Redesigning a nanobody against a DUF4259 domain-containing protein

The target is a DUF4259 domain-containing protein from Acidobacteriota, possibly one domain of a longer chain. The binder is a nanobody, a single antibody domain that reaches its target mostly through three loops, CDR1 to CDR3. Its residues are numbered sequentially along the chain shown, not by an antibody scheme.

Target sequence: MAGWGTGSFENEDAQAWLPQLSSLSIENLRPLLSRAADNEEYLEAPEAGVAVAAAEAIAALKGEPAALTPKQISDWALETKSEPVSITALTHLAHRAVQRVRTNSELKDLWLEADGLNEWSANLRDLEKRLAD

Starting binder sequence: QVQLQESGGGLVQAGGSLRLSCAASGITISTNDVAWYRQTPGKQRERIAIIYKGRPIAYVDSVKGRFTISRDDAKNTMYLQMNSLIPEDTAVYYCNLRQIEPGLIEFFWGRGTQVTVSS

Modelled complex:
């Protein structure tokens, strides 16, 4: 990928992570999202990008996928729906992680510097809306 | 076209030092952010040091006081001096250059150089 776009999967970190998703359970996503949401250290762009991609997987599992959803996400969501596990707490965690990325992260700082903050923020606000309630 | 090439990695005993170099071609380091990352198997890459455009230098806490990032603009080369090495520093080290312009974010990476710190 030559340059980044503002979409959740339009960066090298999300793209490198997506093939790994097929080997991950719901519980494997929790530490990822928890670090992004709650770690007091500066949230760097690679980790932020993966956290957003993981949150998109949760949104898809909840029945609220992105308009253009990678096959890895849709496949994982279908396979994972058969698990008898409430996702309410994880959905709230994903929402907090995305909000943290949007408001306080290196990814935000980079898009501000690249004069793309508004478009990028709108993408994340849409994801937050899909993760609400 | 853009190439970043790390050198200087290897095996070193705990307490020792290494100096990593990263030569850039096809892009100028003095007008861009430059950084060093490291990665251990099964973990995400961690940025450990960065020189921002306009020269603020930042380090993660785990390497502060032990590692020093620098650059030589005339040679288009960045460096990482690693002192007081510990086994937890064992990783593949990557140099990184960031091109940021209106509507464009692009990260460039070297191929990585292995650093192994024996106890």
């Amino acid at each position: 990928m030559a340059g980044w776009g503002t979409g959740s999967f339009e960066n090298e970190d999300a793209q490198a992570w997506l093939p790994q998703l097929s080997s991950l359970s719901i519980e494997n996503l929790r530490p990822l999202l928890s670090r992004a949401a709650d770690n007091e250290e500066y949230l760097e762009a690679p980790e932020a990008g993966v956290a957003v991609a993981a949150a998109e997987a949760i949104a898809a599992l909840k029945g609220e996928p992105a308009a253009l959803t990678p096959k890895q996400i849709s496949d994982w969501a279908l396979e994972t729906k058969s698990e008898p596990v409430s996702i309410t707490a994880l959905t709230h965690l994903a929402h907090r992680a995305v909000q943290r990325v949007r408001t306080n992260s290196e990814l935000k700082d980079l898009w501000l510097e690249a004069d793309g903050l508004n478009e990028w923020s709108a993408n994340l606000r849409d994801l937050e809306k899909r993760l609400a309630d | 076209q853009v190439q970043l090439q790390e050198s200087g990695g290897g095996l070193v005993q705990a307490g020792g030092s290494l100096r990593l170099s990263c030569a850039a071609s096809g892009i100028t380091i003095s007008t861009n952010d430059v950084a060093w990352y490291r990665q251990t198997p099964g973990k995400q890459r961690e940025r450990i040091a960065i020189i921002y455009k306009g020269r603020p230098i930042a380090y993660v806490d785990s390497v502060k006081g032990r590692f020093t990032i620098s650059r030589d603009d005339a040679k288009n080369t960045m460096y990482l001096q690693m002192n007081s090495l510990i086994p937890e520093d064992t990783a593949v080290y990557y140099c990184n250059l960031r091109q940021i312009e209106p509507g464009l974010i692009e990260f460039f990476w070297g191929r990585g150089t292995q650093v192994t710190v024996s106890s």

Both the structures and the outcomes here are computed, not measured: each reported effect rests on an interface score from a structure prediction model.

The site combines a nonpolar patch with a good deal of negative charge. In the starting model, the binder's CDR3 lies along the target's W4, L110, W111 and A114. I105 packs there and its backbone hydrogen-bonds with W4, while I100 packs on L110, E113 and A114. Around the patch sit the target's acidic residues, including E12, E44, E106 and E113. The binder's R47 forms salt bridges with E44 and E106, R98 forms one with E106, and W109 hydrogen-bonds to E12. The binder's D33 is less comfortable, with its like charge close to E113.

Each trial changes the best design so far, called the parent. A change is carried forward only if the new design is predicted to be better.

1. Trial 1 makes two neighboring CDR3 substitutions, E106F + F107T. Within the binding region of the binder, the pair strongly favors binding to the target, by prediction, and both are carried forward. The binder's E106 packed on the target's A2 and G3; F106 packs on M1 and G3. F107 packed on W4 and L110, whereas T107 packs on W4 and E12, hydrogen-bonds to E12, and pairs with A2 through both backbone and side chain. A likely reason is that the site loses a negative charge from the binder and gains a small polar group beside E12, though the two effects cannot be separated.

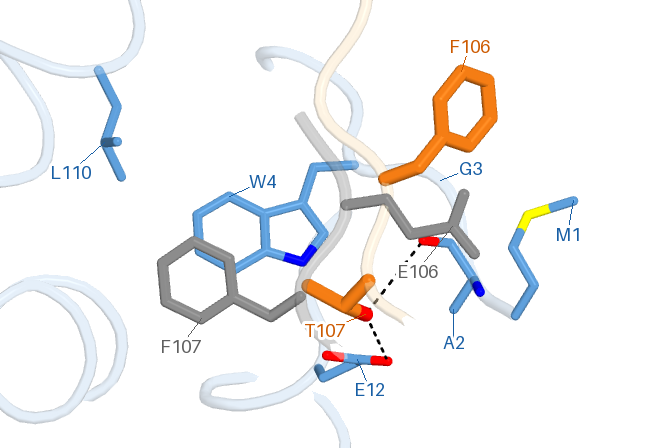
Close-up of E106F and F107T, with the old side chains in gray, the new ones in orange and the target's M1, A2, G3, W4, E12 and L110 in blue. Dashes in these pictures mark polar contacts in a single prediction; the text counts only contacts that most of the models share.

2. Trial 2 combines Y52I in CDR2 with I100W + F106S in CDR3. The change is predicted to hurt badly, so the parent stays. In the parent, Y52 packs on and hydrogen-bonds to the target's E106, I100 packs on L110, E113 and A114, and F106 packs on M1 and G3. The variant has no reliable placement, so its new contacts cannot be read. The much larger tryptophan may not fit where isoleucine did, but any of the three could be responsible.

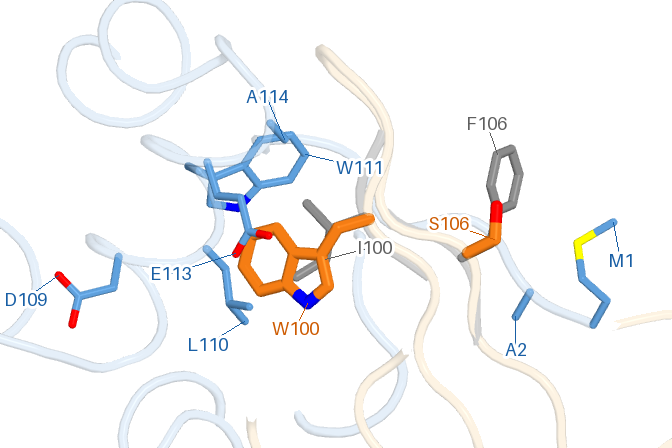
Close-up of I100W and F106S, with the variant laid onto the earlier design's pose and the target's M1, A2, D109, L110, W111, E113 and A114 drawn.

3. Trial 3 tests Y52V in CDR2 with F106H + T107S in CDR3. The predicted effect on binding is neutral, and the parent is kept. V52 only grazes the target's E106, H106 makes slight contact with G3, and the salt bridge from the binder's K53 to E113 disappears. S107 loses the contacts with A2 and W4 but keeps its hydrogen bond to E12. That surviving polar contact may help explain why so many losses cost so little.

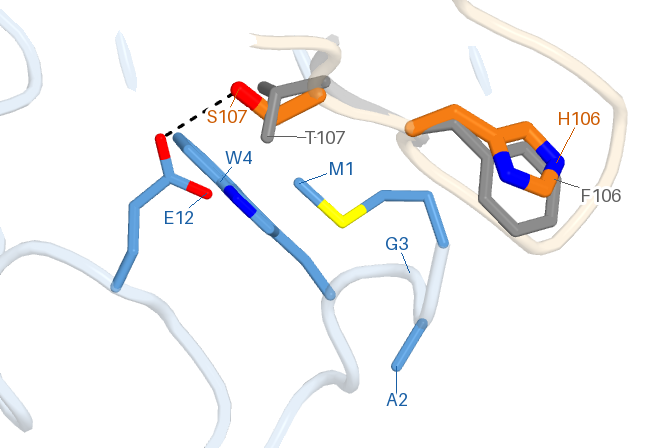
Close-up of F106H and T107S, with the target's M1, A2, G3, W4 and E12 drawn.

4. Trial 4 pairs Y52F in CDR2 with P102E in CDR3. Relative to the parent, the pair is predicted to disfavor complex formation with the target strongly, and neither is kept. Y52F removes the hydroxyl group that hydrogen-bonds to the target's E106. P102 sits lightly against A114 and D115, so P102E brings a negative charge toward an acidic neighborhood. Repulsion there is a plausible cause, since Y52V also removed the hydroxyl without harm in its own combination. The model gives no dependable pose to check this against.

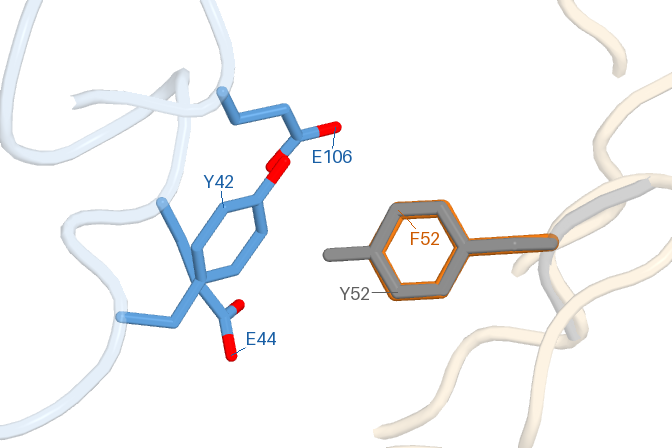
Close-up of Y52F, with the variant laid onto the earlier design's pose and the target's Y42, E44 and E106 drawn.

5. Trial 5 joins A58R in CDR2 to F106Q in CDR3. Predicted outcome: the pair stabilizes the complex with the target, a plain gain, and both enter the parent. A58 merely brushed the target's E44; R58 forms salt bridges with E41 and E44 and packs on Y42 and E44. Q106 touches M1, A2 and G3 only lightly, a weaker contact than F106 made. The binder's R55 also gains a hydrogen bond to Y42 and a salt bridge with D109. Positive charge facing acidic residues is the likelier source of the gain.

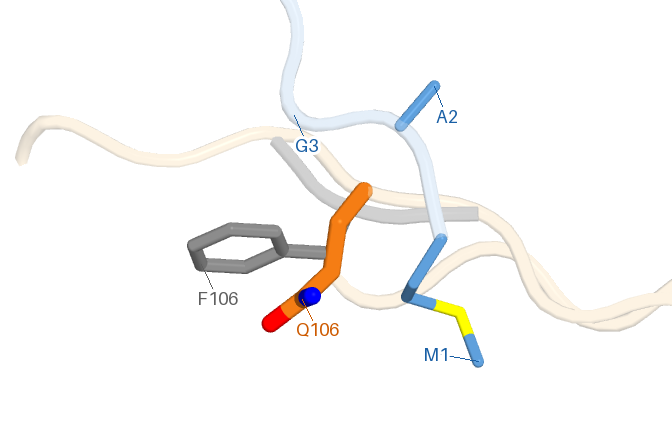
Close-up of F106Q, with the target's M1, A2 and G3 drawn.

6. Trial 6 tries K53G in CDR2 and L104P in CDR3. Within the binding region of the binder, this pair strongly disfavors binding to the target, according to the model, and the parent stands. The binder settles in a different pose. K53 had a salt bridge with the target's E113, while G53 just reaches N104 and K108. L104 touched A114 lightly, and P104 has no steady contact. Proline stiffens a backbone, which may disturb CDR3, but the lost lysine could also matter.

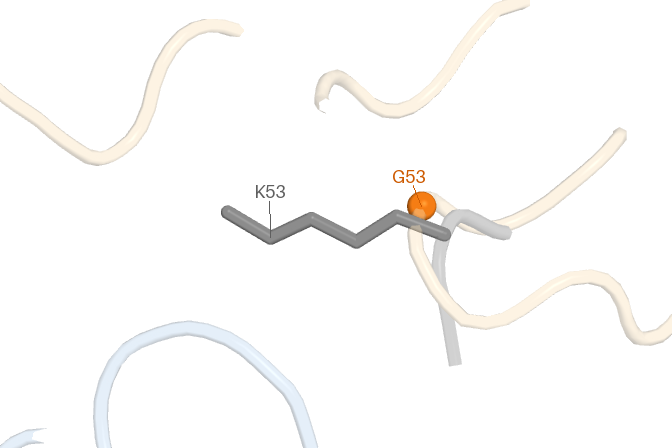
Close-up of K53G, with the old binder laid onto the new pose and no target residue close enough to be drawn.

7. Trial 7 places R98L + I105F + F108V in CDR3. The change is predicted to hurt, by a large margin, and is dropped. L98 still packs on the target's L110 but loses the salt bridge with E106. F105 keeps the backbone hydrogen bond with W4 and the packing on W4, L110 and W111, but not on A114. V108 loses a slight touch on M1. In CDR2, R55 gives up its contacts with Y42 and D109. The missing positive charge at 98 is a reasonable suspect, although the trial does not isolate it.

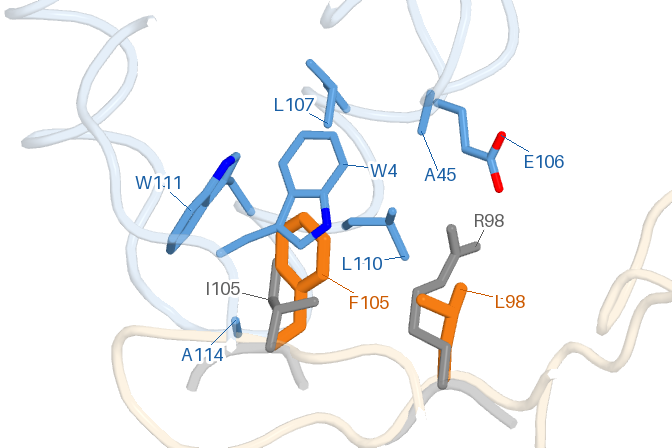
Close-up of R98L and I105F, with the target's W4, A45, E106, L107, L110, W111 and A114 drawn.

8. Trial 8 makes L104I + I105R + F108M, again in CDR3. The predicted effect on binding is strongly negative, and the parent is unchanged. I105 packs among the target's W4, L110, W111 and A114, while L104 and F108 have only light contacts, with A114 and M1. No trustworthy pose emerges for the variant. A charged arginine is poorly suited to the nonpolar surroundings of I105, which probably contributes.

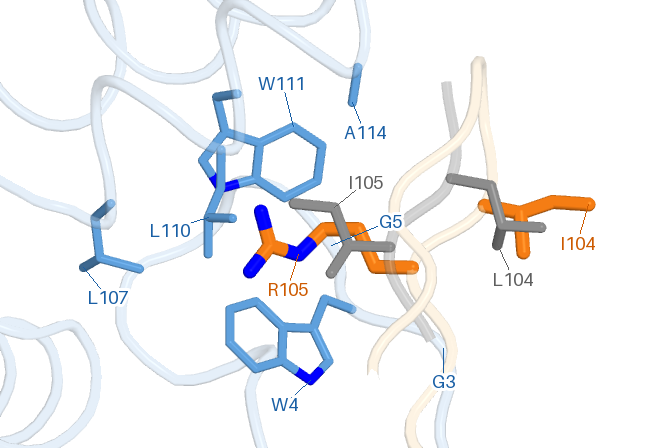
Close-up of L104I and I105R, with the variant laid onto the earlier design's pose and the target's G3, W4, G5, L107, L110, W111 and A114 drawn.

9. Trial 9 combines Y52S + G54D in CDR2 with G103K in CDR3. Relative to the parent, the set is predicted to favor complex formation with the target, a plain improvement, and all three are carried forward. S52 loses the contacts Y52 made with the target's E106, and residue 54 has no steady contact before or after. K103 keeps the backbone hydrogen bond with A114, packs on D115, hydrogen-bonds to its backbone and forms a salt bridge with E119. R58 also trades its salt bridge with E41 for one with E106. The new lysine's charge suits this acidic edge, so it is the likeliest contributor.

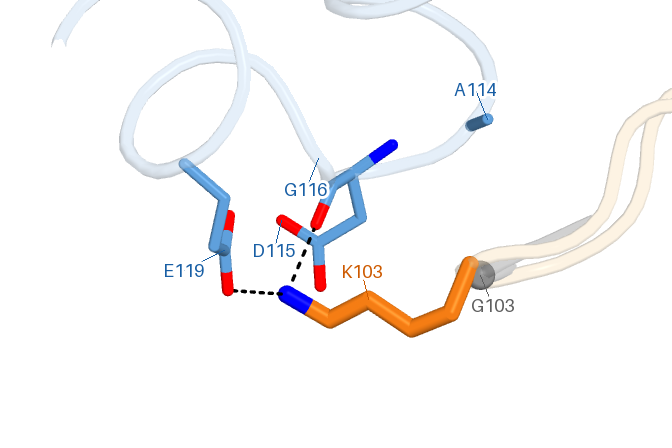
Close-up of G103K, with the target's A114, D115, G116 and E119 drawn.

10. Trial 10 makes R98Q + I105A in CDR3. Predicted outcome: the pair strongly destabilizes the complex with the target, and the parent remains. R98 forms a salt bridge with the target's E106 and packs on L110; glutamine has no charge to offer E106. I105 fills space against W4, L110, W111 and A114, where alanine is much smaller. Either loss could matter, and the model finds no firm pose that would tell them apart.

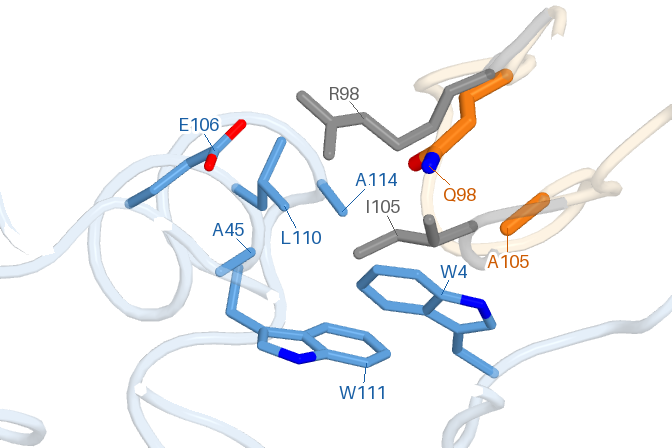
Close-up of R98Q and I105A, with the variant laid onto the earlier design's pose and the target's W4, A45, E106, L110, W111 and A114 drawn.

11. Trial 11 pairs D33I in CDR1 with I105K in CDR3. Within the binding region of the binder, the pair is predicted to disfavor binding to the target strongly, and it is not adopted. D33 makes only slight contact with the target's L110, while I105 is packed into the nonpolar patch. Lysine puts a charge in that patch, a likely problem, but the uncertain pose leaves the share of D33I open.

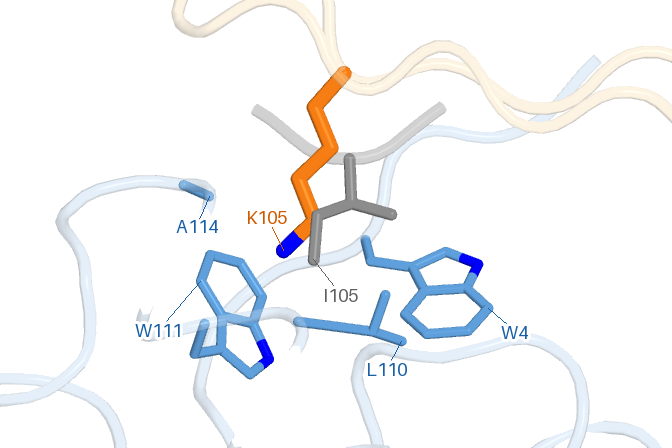
Close-up of I105K, with the variant laid onto the earlier design's pose and the target's W4, L110, W111 and A114 drawn.

12. Trial 12 tests R55V in CDR2 with L104W + T107Y in CDR3. The change is predicted to hurt, plainly but not drastically, and the parent holds. V55 barely reaches the target's Y42, on which R55 packed. W104 gains packing on G3, W4 and G5, yet I105 loses its packing on W4. Y107 still packs on W4 and E12 but lacks the hydrogen bond to E12. The bulkier side chains may add contact at the expense of better-placed neighbors.

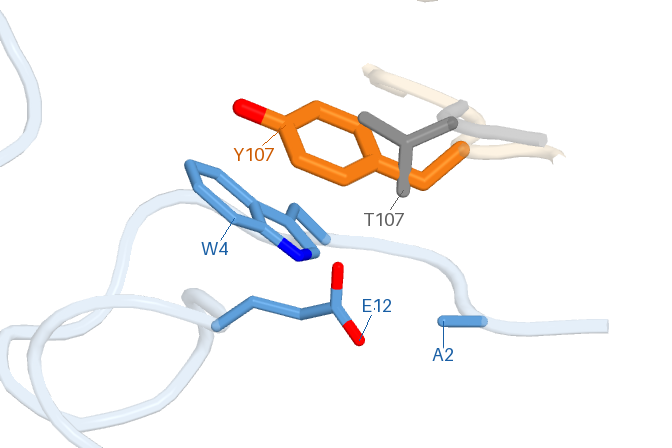
Close-up of T107Y, with the target's A2, W4 and E12 drawn.

13. Trial 13 makes K53Q in CDR2 and Q106V in CDR3. The predicted effect on binding is neutral, and the parent is retained. K53 was only grazing the target's E113, and Q53 has no steady contact. V106 packs on M1, where Q106 lightly touched M1, A2 and G3. With so little contact at either position beforehand, a small effect is unsurprising.

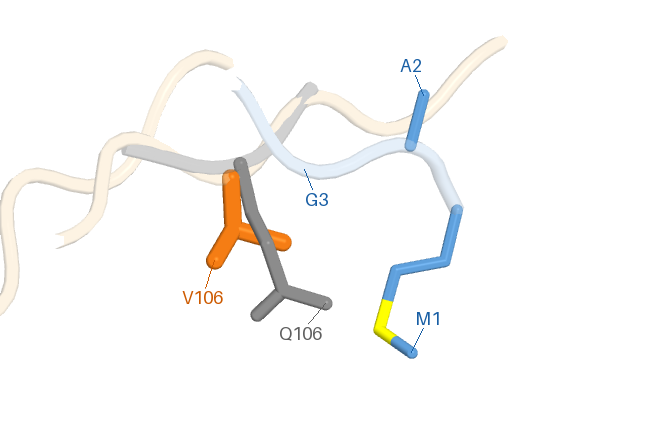
Close-up of Q106V, with the target's M1, A2 and G3 drawn.

14. Trial 14 puts larger side chains in CDR3 with I105W + T107M. Relative to the parent, the pair is predicted to disfavor complex formation with the target by a wide margin, so it goes no further. The pose shifts. W105 packs on the target's M1, A2, G3, L107, L110 and W111, and its backbone hydrogen bond moves from W4 to G3. M107 packs on M1 and L110 and loses E12. D33 again comes close to the like-charged E113. Tryptophan is probably too large for isoleucine's place, even though it finds plenty to touch.

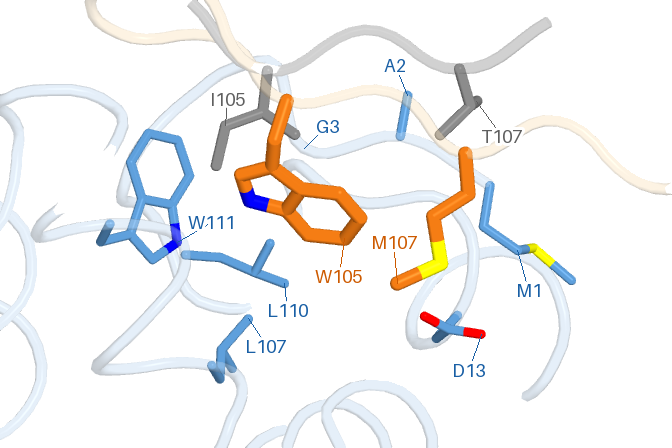
Close-up of I105W and T107M, with the target's M1, A2, G3, D13, L107, L110 and W111 drawn.

15. Trial 15 combines R55S in CDR2 with I105T + F108N in CDR3. Predicted outcome: the set strongly destabilizes the complex with the target, and the parent is kept. R55 packs on the target's Y42, I105 on the nonpolar patch, and F108 has no steady contact. Threonine is smaller and more polar than isoleucine, which may weaken the packing at 105. The variant's pose is too uncertain to confirm that.

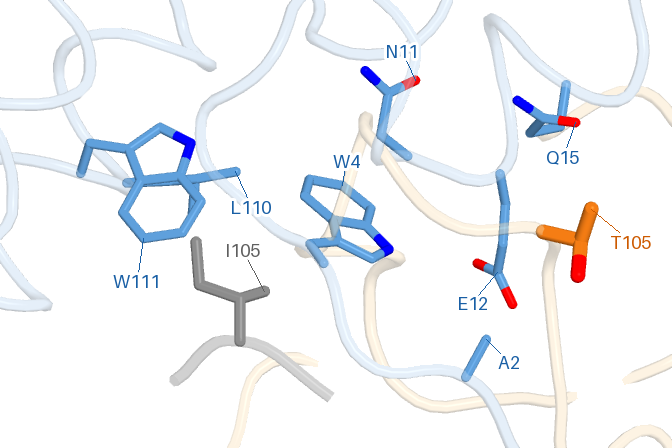
Close-up of I105T, with the variant laid onto the earlier design's pose and the target's A2, W4, N11, E12, Q15, L110 and W111 drawn.

16. Trial 16 joins I50D in CDR2 to P102A in CDR3. Within the binding region of the binder, the pair strongly disfavors binding to the target, the model predicts, and the parent stays. I50 lightly touched the target's E106, but D50 has no steady contact. A102 brushes A114 just as P102 did. Elsewhere, R58 loses its salt bridge with E106 and Q44 its packing on A16. A new negative charge near E106 is the likelier culprit.

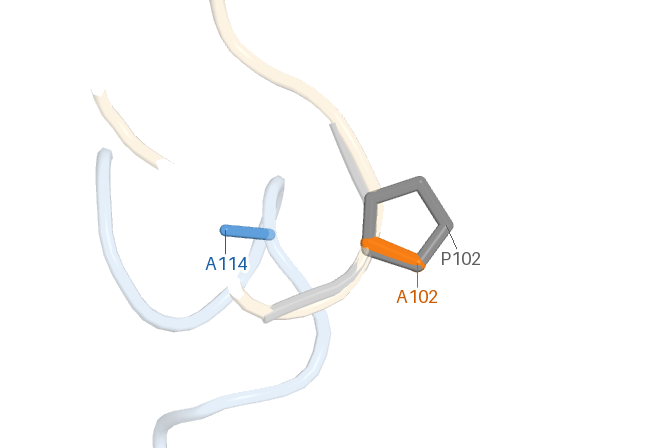
Close-up of P102A, with the target's A114 drawn.

17. Trial 17 tries R55K in CDR2 with K103L + T107V in CDR3. The change is predicted to hurt to a plain degree, and none of it is adopted. K55 swaps packing on the target's Y42 for a salt bridge with D109. L103 keeps the backbone hydrogen bond with A114 but loses the contacts with D115 and E119. V107 packs on W4 and E12 without the hydrogen bond to E12. Two nonpolar side chains replacing polar ones beside acidic residues may explain the drop.

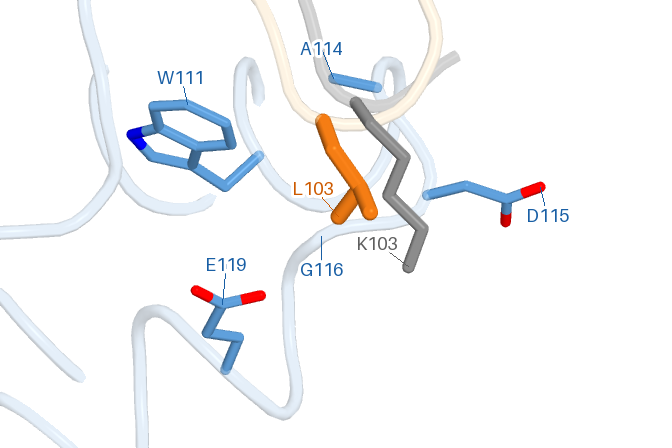
Close-up of K103L, with the target's W111, A114, D115, G116 and E119 drawn.

The best design overall is the one from trial 9, predicted to be far better than the start. It carries Y52S, G54D, A58R, G103K, E106Q and F107T.

Final binder sequence: QVQLQESGGGLVQAGGSLRLSCAASGITISTNDVAWYRQTPGKQRERIAIISKDRPIRYVDSVKGRFTISRDDAKNTMYLQMNSLIPEDTAVYYCNLRQIEPKLIQTFWGRGTQVTVSS

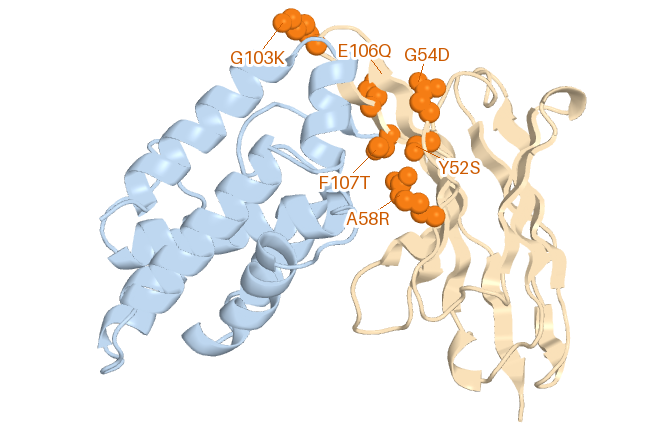
The whole final complex, with the target in pale blue, the binder in pale orange and the side chains that differ from the start shown as orange spheres.

What this target wants from a binder

The predictions favor a nonpolar CDR3 core with positive charge around it. At the center, I105 meets the target's W4, L110, W111 and A114. Every replacement tried there, whether larger, smaller, polar or charged, came in a combination that fared far worse. None was tested alone, but the pattern favors keeping isoleucine. I100 appears to want a similar medium-sized nonpolar side chain, on the evidence of a single combined trial.

Around that core, arginine or lysine suits the acidic residues: R47 and R58 face the target's E44 and E106, R98 faces E106, and K103 faces E119. Position 107 favors a small side chain with a hydroxyl group that can hydrogen-bond to E12; threonine serves, and serine held level in its combination. Position 106 is more forgiving, with phenylalanine, histidine, glutamine and valine all appearing in combinations that held or improved the prediction.

The main things to avoid are charge or excess bulk at 105, loss of positive charge at 98 and 103, and new negative charge near the target's acidic residues, as with P102E and I50D. Proline at 104 also looks risky. Because the substitutions were tested in groups, these are preferences to check one at a time, and whether any of these designs really binds remains unknown.